# Antibody variants against cystatin A

Target sequence, cystatin A: MIPGGLTDAKPATPEIQEMVNKFKTQLEEETNENYEEFEAVEYKTQVVAGINYYVKVRVGEDRYIHMKIFKPLPGQNQDLVLSGYQIDKSKNDELIGFQ

Starting antibody Fv, numbered sequentially along each chain: VH: EVQLVESGGGLVQPGGSLRLSCAASGFKFDKADMNWVRQAPGKGLEWVGEIRSKANGYTTHYAESVKGRFTISRDDSKNSLYLQMNSLKTEDTAVYYCARISRFIAVYRNIPPPKGPWGQGTTVTVSS VL: DIVMTQTPLSLSVTPGQPASISCKSSQSLLYYEGSSYLNWVLQKPGQSPQRLIYEASNRDSGVPDRFSGSGSGTDFTLKISRVEAEDVGVYYCMQTKGNITFGQGTKLEIK

Folding the sequences together gives this model.
Amino acid sequence: MIPGGLTDAKPATPEIQEMVNKFKTQLEEETNENYEEFEAVEYKTQVVAGINYYVKVRVGEDRYIHMKIFKPLPGQNQDLVLSGYQIDKSKNDELIGFQ
Amino acid sequence: EVQLVESGGGLVQPGGSLRLSCAASGFKFDKADMNWVRQAPGKGLEWVGEIRSKANGYTTHYAESVKGRFTISRDDSKNSLYLQMNSLKTEDTAVYYCARISRFIAVYRNIPPPKGPWGQGTTVTVSS
Amino acid sequence: DIVMTQTPLSLSVTPGQPASISCKSSQSLLYYEGSSYLNWVLQKPGQSPQRLIYEASNRDSGVPDRFSGSGSGTDFTLKISRVEAEDVGVYYCMQTKGNITFGQGTKLEIK
């Protein structure tokens, strides 16, 4: 499946930070980690039946996680969906579609 | 190295009480939601209840069959999970397992979700 | 609570032959894009339960590829393409969407 067009990377905003924070606890549980740093640094978007957010999150020195978060279309339940994540990323690893 | 060890099982009369313990090692216990599951002799698995991690507020949930009689607690400083069983009935006779059961789900990930562990179980017999 | 119904409750299978176990839930277990809150758990004789399949179709590490899970929403199937002696035990489907519940179990034996 080929993803729709991803935007260029943009600096993370307070809204993007708030978005990733909603999933921090779940990620800590799944990865067996304590993330003392959990800072969104940049993101890309992809228009689908809603919006996919691909977010690069710093969790330590040269330690990054890529997160894929789906935001549904307006007018229904607005619950965000964590579609996936990839741990053990580095600063220069580009946000790309998840496989 | 990842391990759960139950203890505290034994023979108790109907109406009695018993406290089970579960010692954890090899994973970050304080980050895990923890569960009790039981299996009556010759029967299937039955979930007893859960206690969520500190970050999830230590909230508890129980199966209807034990609600009001059983209390789950944890002590993260001792990596320990507990089950206090009061007003025991003969139908509570079972092997009791403590278990780490992942509820979190994702479609795409580069690591699998945590696989257990489950303990080896401790036997509770409620009989006159 | 979400009721999980397994069929059959027992299977007696000649070695090398396939086996199929059905699990149906009383409510949708769907998460997103077909992923479901459905696990398959095996309890071998004298052992604690252990997970085989997570999210309906993903094998845990060390699980032979003769095991496959399929389905989404309310209807799920576990298949063993060629049953071996080591596969004996009781298979449970387990949902994690609500308060955790198990199917009744399917006892697999070699005949």

Every structure and binding effect described here is computed, not measured.

## Step 1: Heavy-chain position 33

The predicted effect of heavy-chain D to Y at position 33, in CDR-H1, is roughly neutral. The mutation removes a negative charge near target E29 but also loses a backbone hydrogen bond to it, and the two changes may cancel. The starting design remains the reference, meaning the best design so far.

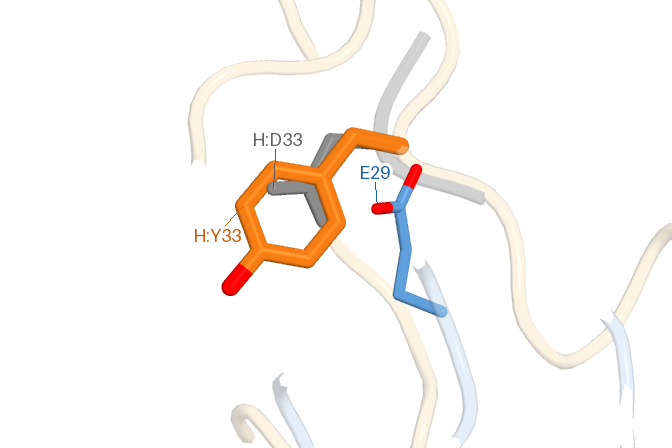
Heavy-chain D to Y at position 33 beside target E29, with the old side chain gray, the new one orange and the target blue. Dashes in these pictures mark polar contacts in a single prediction; the discussion ignores those that don't recur across predictions.

## Step 2: Heavy-chain positions 28, 56 and 108

The heavy chain takes K to L at position 28, N to Y at 56 and Y to H at 108. The model suggests higher affinity, and this variant becomes the reference.

In CDR-H1, L28 keeps its contacts with target N32 and E33 and adds N34. In CDR-H2, Y56 only grazes target T25. In CDR-H3, H108 preserves the backbone hydrogen bonds to target S83 and Y85. Broader loop packing may help, but no single mutation can take the credit.

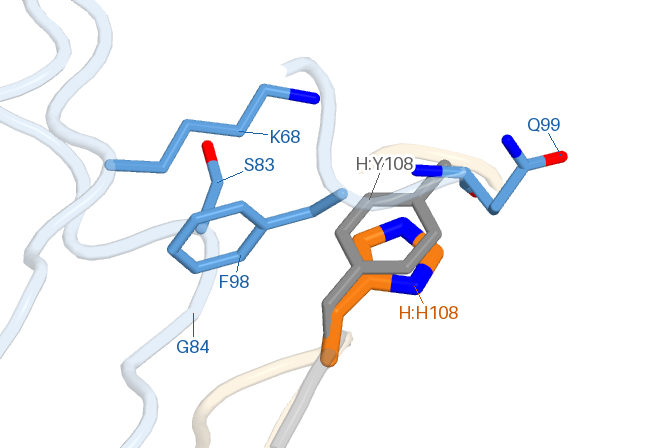
Heavy-chain Y to H at position 108, with target S83, F98 and Q99.

## Step 3: Heavy-chain positions 110 and 111, light-chain position 37

Heavy-chain N to D at position 110 and I to G at 111 accompany light-chain Y to A at 37. Relative to the reference, they are predicted to disfavor binding strongly and are dropped.

In the reference, heavy-chain N110 hydrogen-bonds to the backbone of target Y85 and I87, while heavy-chain I111 rests against both and target T31. Glycine would remove that hydrophobic packing, but the variant cannot be placed reliably, so the cause is uncertain.

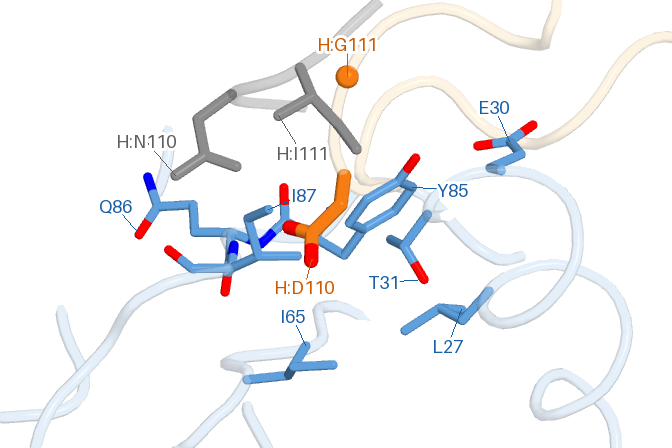
Heavy-chain N to D at position 110 and I to G at 111, overlaid on the earlier pose near target T31, Y85 and I87.

## Step 4: Heavy-chain positions 53 and 106

With heavy-chain S to P at position 53 and A to N at 106, the modelled interface is likely better, and both carry forward. Heavy-chain P53 brushes target T25, which heavy-chain K31 now also contacts. Heavy-chain N106 stays against target L82 but leaves Y85. Proline may stiffen CDR-H2 usefully, though the two effects cannot be separated.

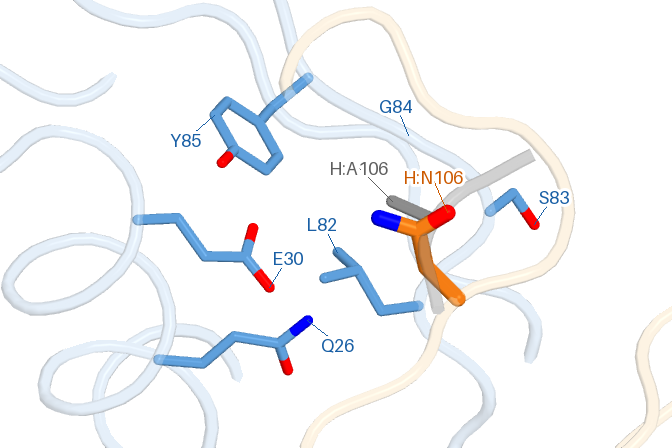
Heavy-chain A to N at position 106, with target L82 and Y85.

## Step 5: Heavy-chain position 28

The binder is altered by heavy-chain L to I at position 28. Its predicted grip loosens greatly, so leucine stays. Isoleucine meets the same target residues, N32, E33 and N34, and even adds a backbone hydrogen bond to N32. The contacts do not explain the loss.

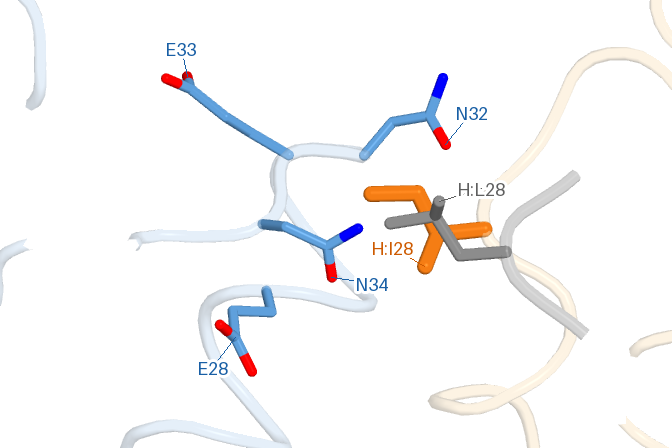
Heavy-chain L to I at position 28, with target N32, E33 and N34.

## Step 6: Heavy-chain position 100

The computed effect of heavy-chain R to H at position 100, in CDR-H3, is unfavorable, and arginine is retained. Histidine packs against and hydrogen-bonds to target E29, which arginine hardly reaches. Losing a positive charge near this acidic helix may outweigh the added contact.

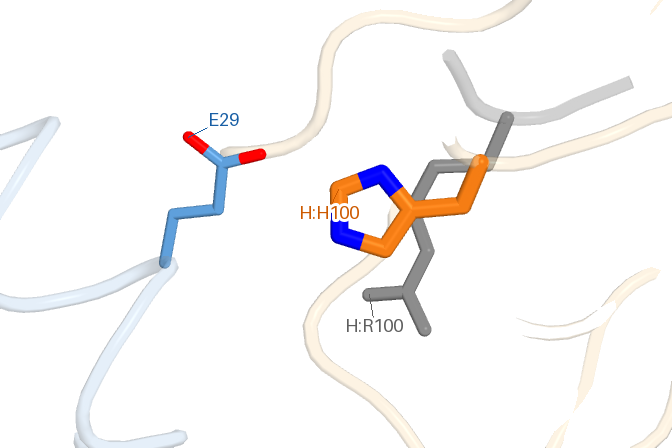
Heavy-chain R to H at position 100, with target E29.

## Step 7: Heavy-chain positions 31, 108 and 114

The heavy chain takes K to S at position 31, H to L at 108 and P to K at 114. The model suggests far lower affinity, and the reference stands.

Beforehand, heavy-chain K31 forms a salt bridge with target E28, heavy-chain H108 contacts target S83 and Q99, and heavy-chain P114 lies against target E29. Serine cannot supply that bridge, but without a dependable structure the blame cannot be assigned.

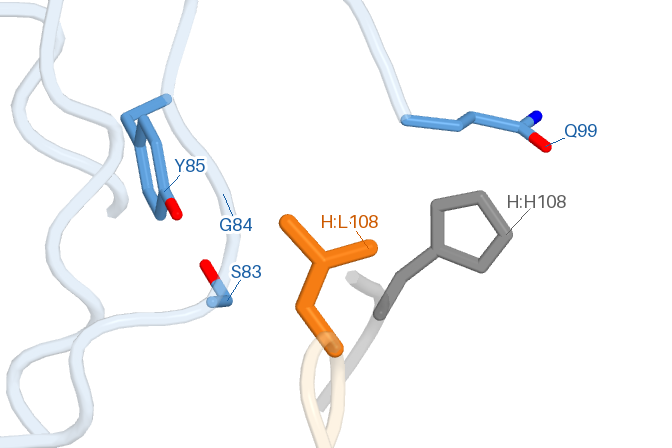
Heavy-chain H to L at position 108, with target S83 and Q99.

## Step 8: Heavy-chain positions 33 and 109

Heavy-chain D to N at position 33 and R to K at 109 seem to disfavor the modelled complex, and neither is kept. Position 33 stays marginal, while position 109 loses its salt bridge to target E30. Lysine retains the charge but may lack the reach and hydrogen-bonding geometry of arginine.

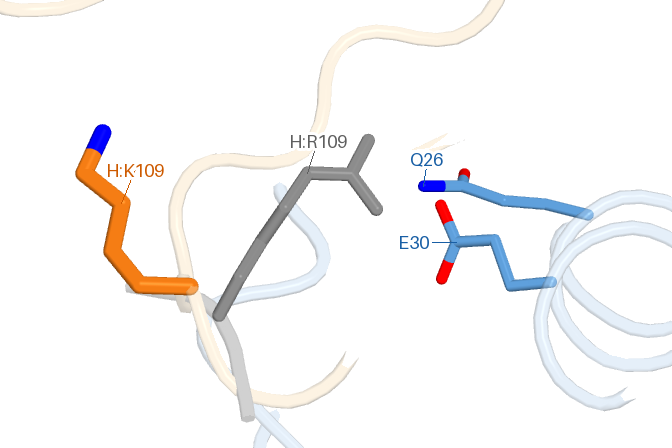
Heavy-chain R to K at position 109, with target Q26 and E30.

## Step 9: Heavy-chain position 110

For heavy-chain N to T at position 110, the predicted interface is likely better, giving a new reference. Both residues hydrogen-bond to the backbone of target Y85. Elsewhere, heavy-chain S102 gains a hydrogen bond to target E29, so the branched threonine may act indirectly by shaping CDR-H3.

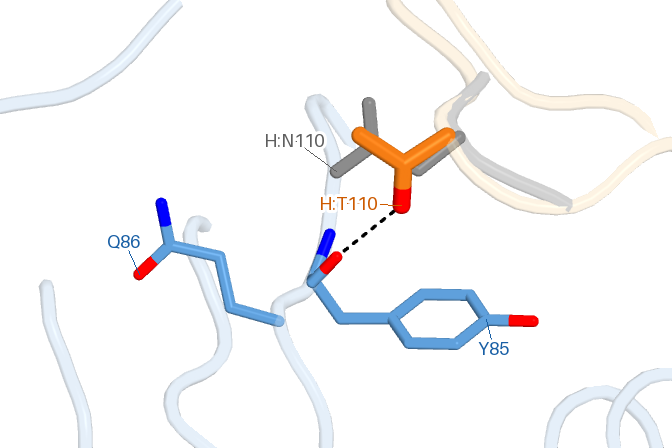
Heavy-chain N to T at position 110, with target Y85 and Q86.

## Step 10: Heavy-chain positions 28 and 114

The binder receives heavy-chain L to E at position 28 and P to L at 114. Its computed grip weakens sharply, and both are discarded.

The binding pose shifts. Heavy-chain E28 loses leucine's packing against target N32 and E33 and sits near target E29, where like charges probably repel. Heavy-chain L114 loses proline's contact with target E29. Either mutation could contribute.

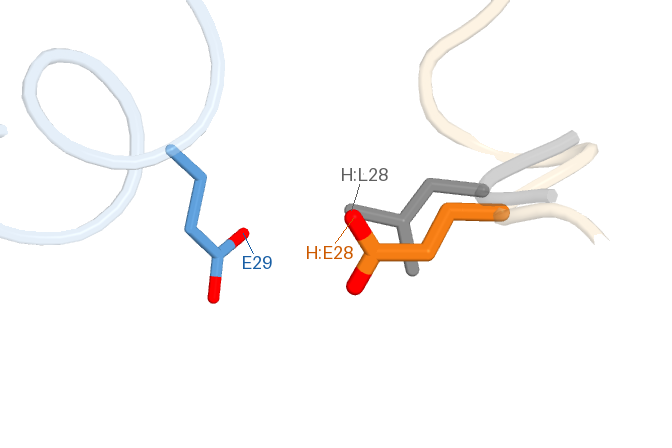
Heavy-chain L to E at position 28 near target E29, with the old binder overlaid on the new pose.

## Step 11: Heavy-chain position 107, light-chain position 32

Heavy-chain V to D at position 107 and light-chain Y to F at 32 have a strongly unfavorable predicted effect, so the reference holds.

Light-chain F32 still packs against target F70 and V81. Heavy-chain D107 moves its backbone pairing from target L82 to S83, and CDR-H3 loses contacts with target T25, Q26 and E29. This suggests a displaced loop, although the aspartate is not tested alone.

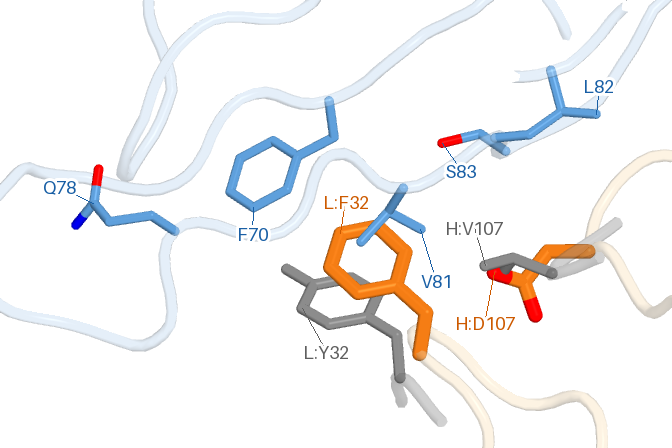
Light-chain Y to F at position 32 and heavy-chain V to D at 107, with target F70, V81, L82 and S83.

## Step 12: Heavy-chain position 27

The model suggests that heavy-chain F to G at position 27 lowers affinity, and phenylalanine stays. Both residues only skim target N32, and contacts elsewhere actually increase. The interface offers no clear explanation; the ring may support CDR-H1 from within.

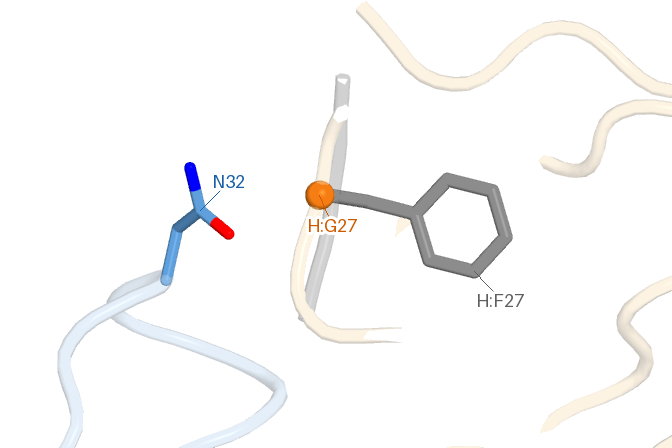
Heavy-chain F to G at position 27, with target N32.

## Step 13: Heavy-chain positions 104 and 108

Relative to the reference, heavy-chain F to L at position 104 and H to Y at 108 are expected to disfavor binding greatly. Neither carries forward.

Heavy-chain L104 touches target Q26 and E30, whereas the ring spans T25, Q26 and E29. Heavy-chain Y108 gains a hydrogen bond to target K68 but loses its backbone pairing with S83. Hydrogen bonds from CDR-H3 to target Q26 and E29 also disappear, suggesting a poorer fit along the helix.

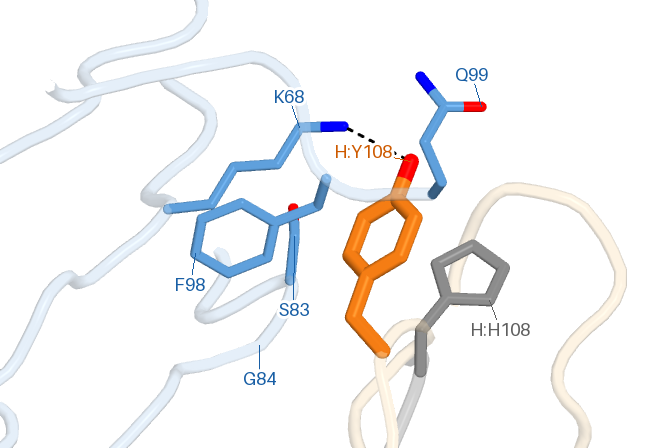
Heavy-chain H to Y at position 108, with target K68, S83, F98 and Q99.

## Step 14: Heavy-chain positions 108 and 114

With heavy-chain H to T at position 108 and P to H at 114, the modelled interface is likely worse, and the reference is unchanged. Both add hydrogen bonds to the target backbone, threonine at Q99 and histidine at E29 and E30. Losing proline's rigidity, or the bond from heavy-chain S102 to target E29, may offset these gains.

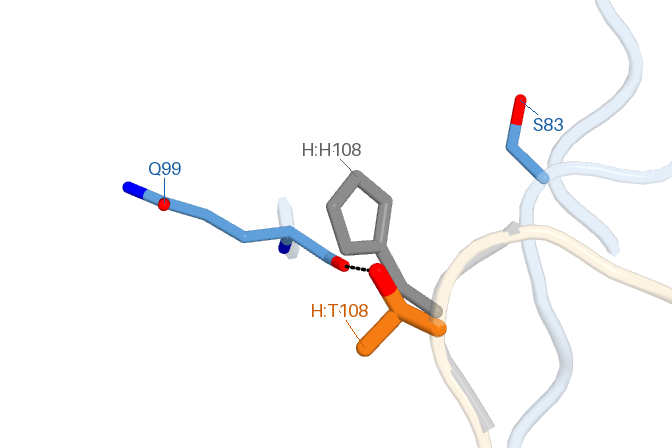
Heavy-chain H to T at position 108, with target S83 and Q99.

## Step 15: Heavy-chain positions 106 and 110, light-chain position 97

The binder takes heavy-chain N to A at position 106 and T to D at 110, plus light-chain K to R at 97. Its predicted grip is about the same, and the reference stays.

Heavy-chain A106 still meets target L82, heavy-chain D110 trades a hydrogen bond to target Y85 for one to I87, and light-chain R97 makes no lasting contact. Aspartate is tolerated here, hinting that the other mutations matter more in step 3.

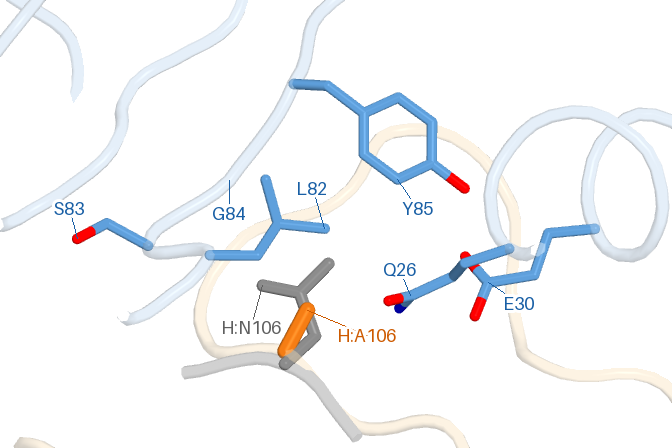
Heavy-chain N to A at position 106, with target L82 and Y85.

## Step 16: Heavy-chain position 32

The computed effect of heavy-chain A to I at position 32 is strongly unfavorable, so alanine remains. Isoleucine packs against target E29, but heavy-chain K31 loses its packing against target T25 and E29, and heavy-chain S102 loses its hydrogen bond. The extra bulk probably crowds out these contacts.

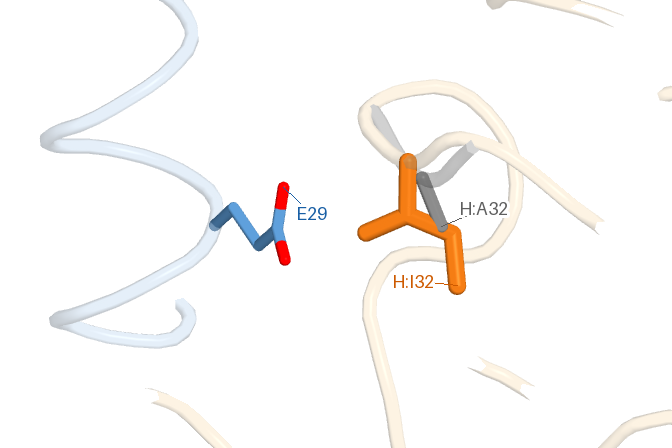
Heavy-chain A to I at position 32, with target E29.

## Step 17: Heavy-chain position 109

The model suggests that heavy-chain R to Y at position 109 leaves affinity far lower, and arginine is kept. Tyrosine loses the salt bridge to target E30 and only brushes Y85, while heavy-chain S102 and F104 lose helix contacts. Together with step 8, this suggests that arginine anchors the loop.

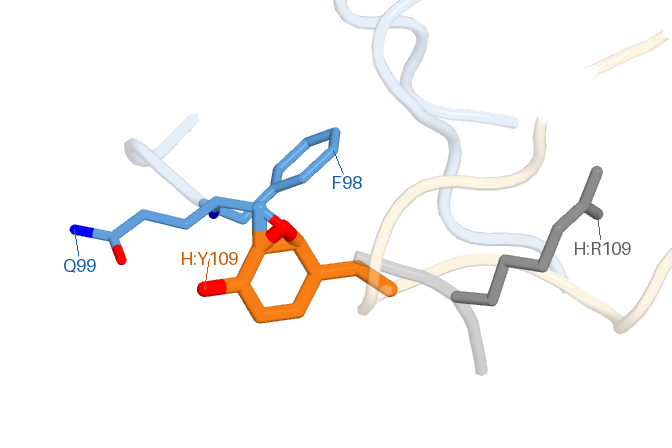
Heavy-chain R to Y at position 109 near target F98 and Q99, with the old binder overlaid on the new pose.

## The best design and what the predictions favor

The design from step 9 ranks best, with a confidently modelled interface and far better predicted binding than the start. It carries heavy-chain L28, P53, Y56, N106, H108 and T110.

Its sequence: VH: EVQLVESGGGLVQPGGSLRLSCAASGFLFDKADMNWVRQAPGKGLEWVGEIRPKAYGYTTHYAESVKGRFTISRDDSKNSLYLQMNSLKTEDTAVYYCARISRFINVHRTIPPPKGPWGQGTTVTVSS VL: DIVMTQTPLSLSVTPGQPASISCKSSQSLLYYEGSSYLNWVLQKPGQSPQRLIYEASNRDSGVPDRFSGSGSGTDFTLKISRVEAEDVGVYYCMQTKGNITFGQGTKLEIK

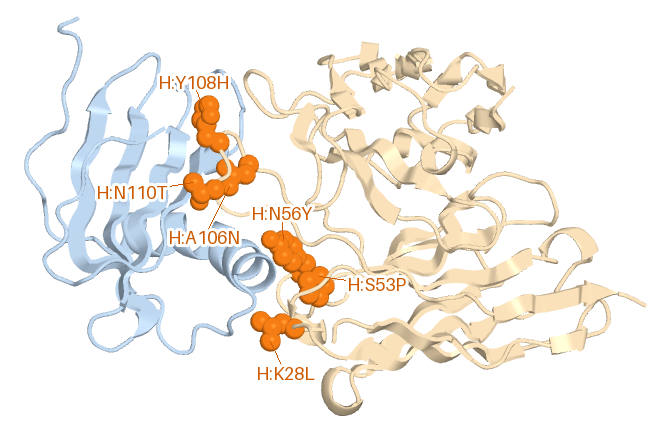
The final complex, with the target pale blue, the binder pale orange and side chains that differ from the start as orange spheres.

Against the target's acidic helix, the predictions favor well-placed positive charges: heavy-chain K31 for target E28, heavy-chain R109 for target E30 and heavy-chain R100 near target E29. Around these, the favored heavy chain has leucine at 28, a small residue at 32, phenylalanines at 27 and 104, a hydrogen-bonding serine at 102 and proline at 114. Support for positions 31, 104 and 114 comes from combined mutations, and for 102 from contacts alone.

Along target residues 81 to 87, the predictions favor backbone pairing through heavy-chain V107 and H108, threonine at heavy-chain 110 and hydrophobic packing by heavy-chain I111, with light-chain Y31 and Y32 against target V81.

They argue against replacing either arginine, adding bulk at heavy-chain 32, or putting isoleucine at heavy-chain 28 or glycine at 27. Less certainly, they disfavor acidic residues at heavy-chain 28 and 107. Extra contacts are no guarantee of better predicted binding, especially when existing contacts with the helix are lost.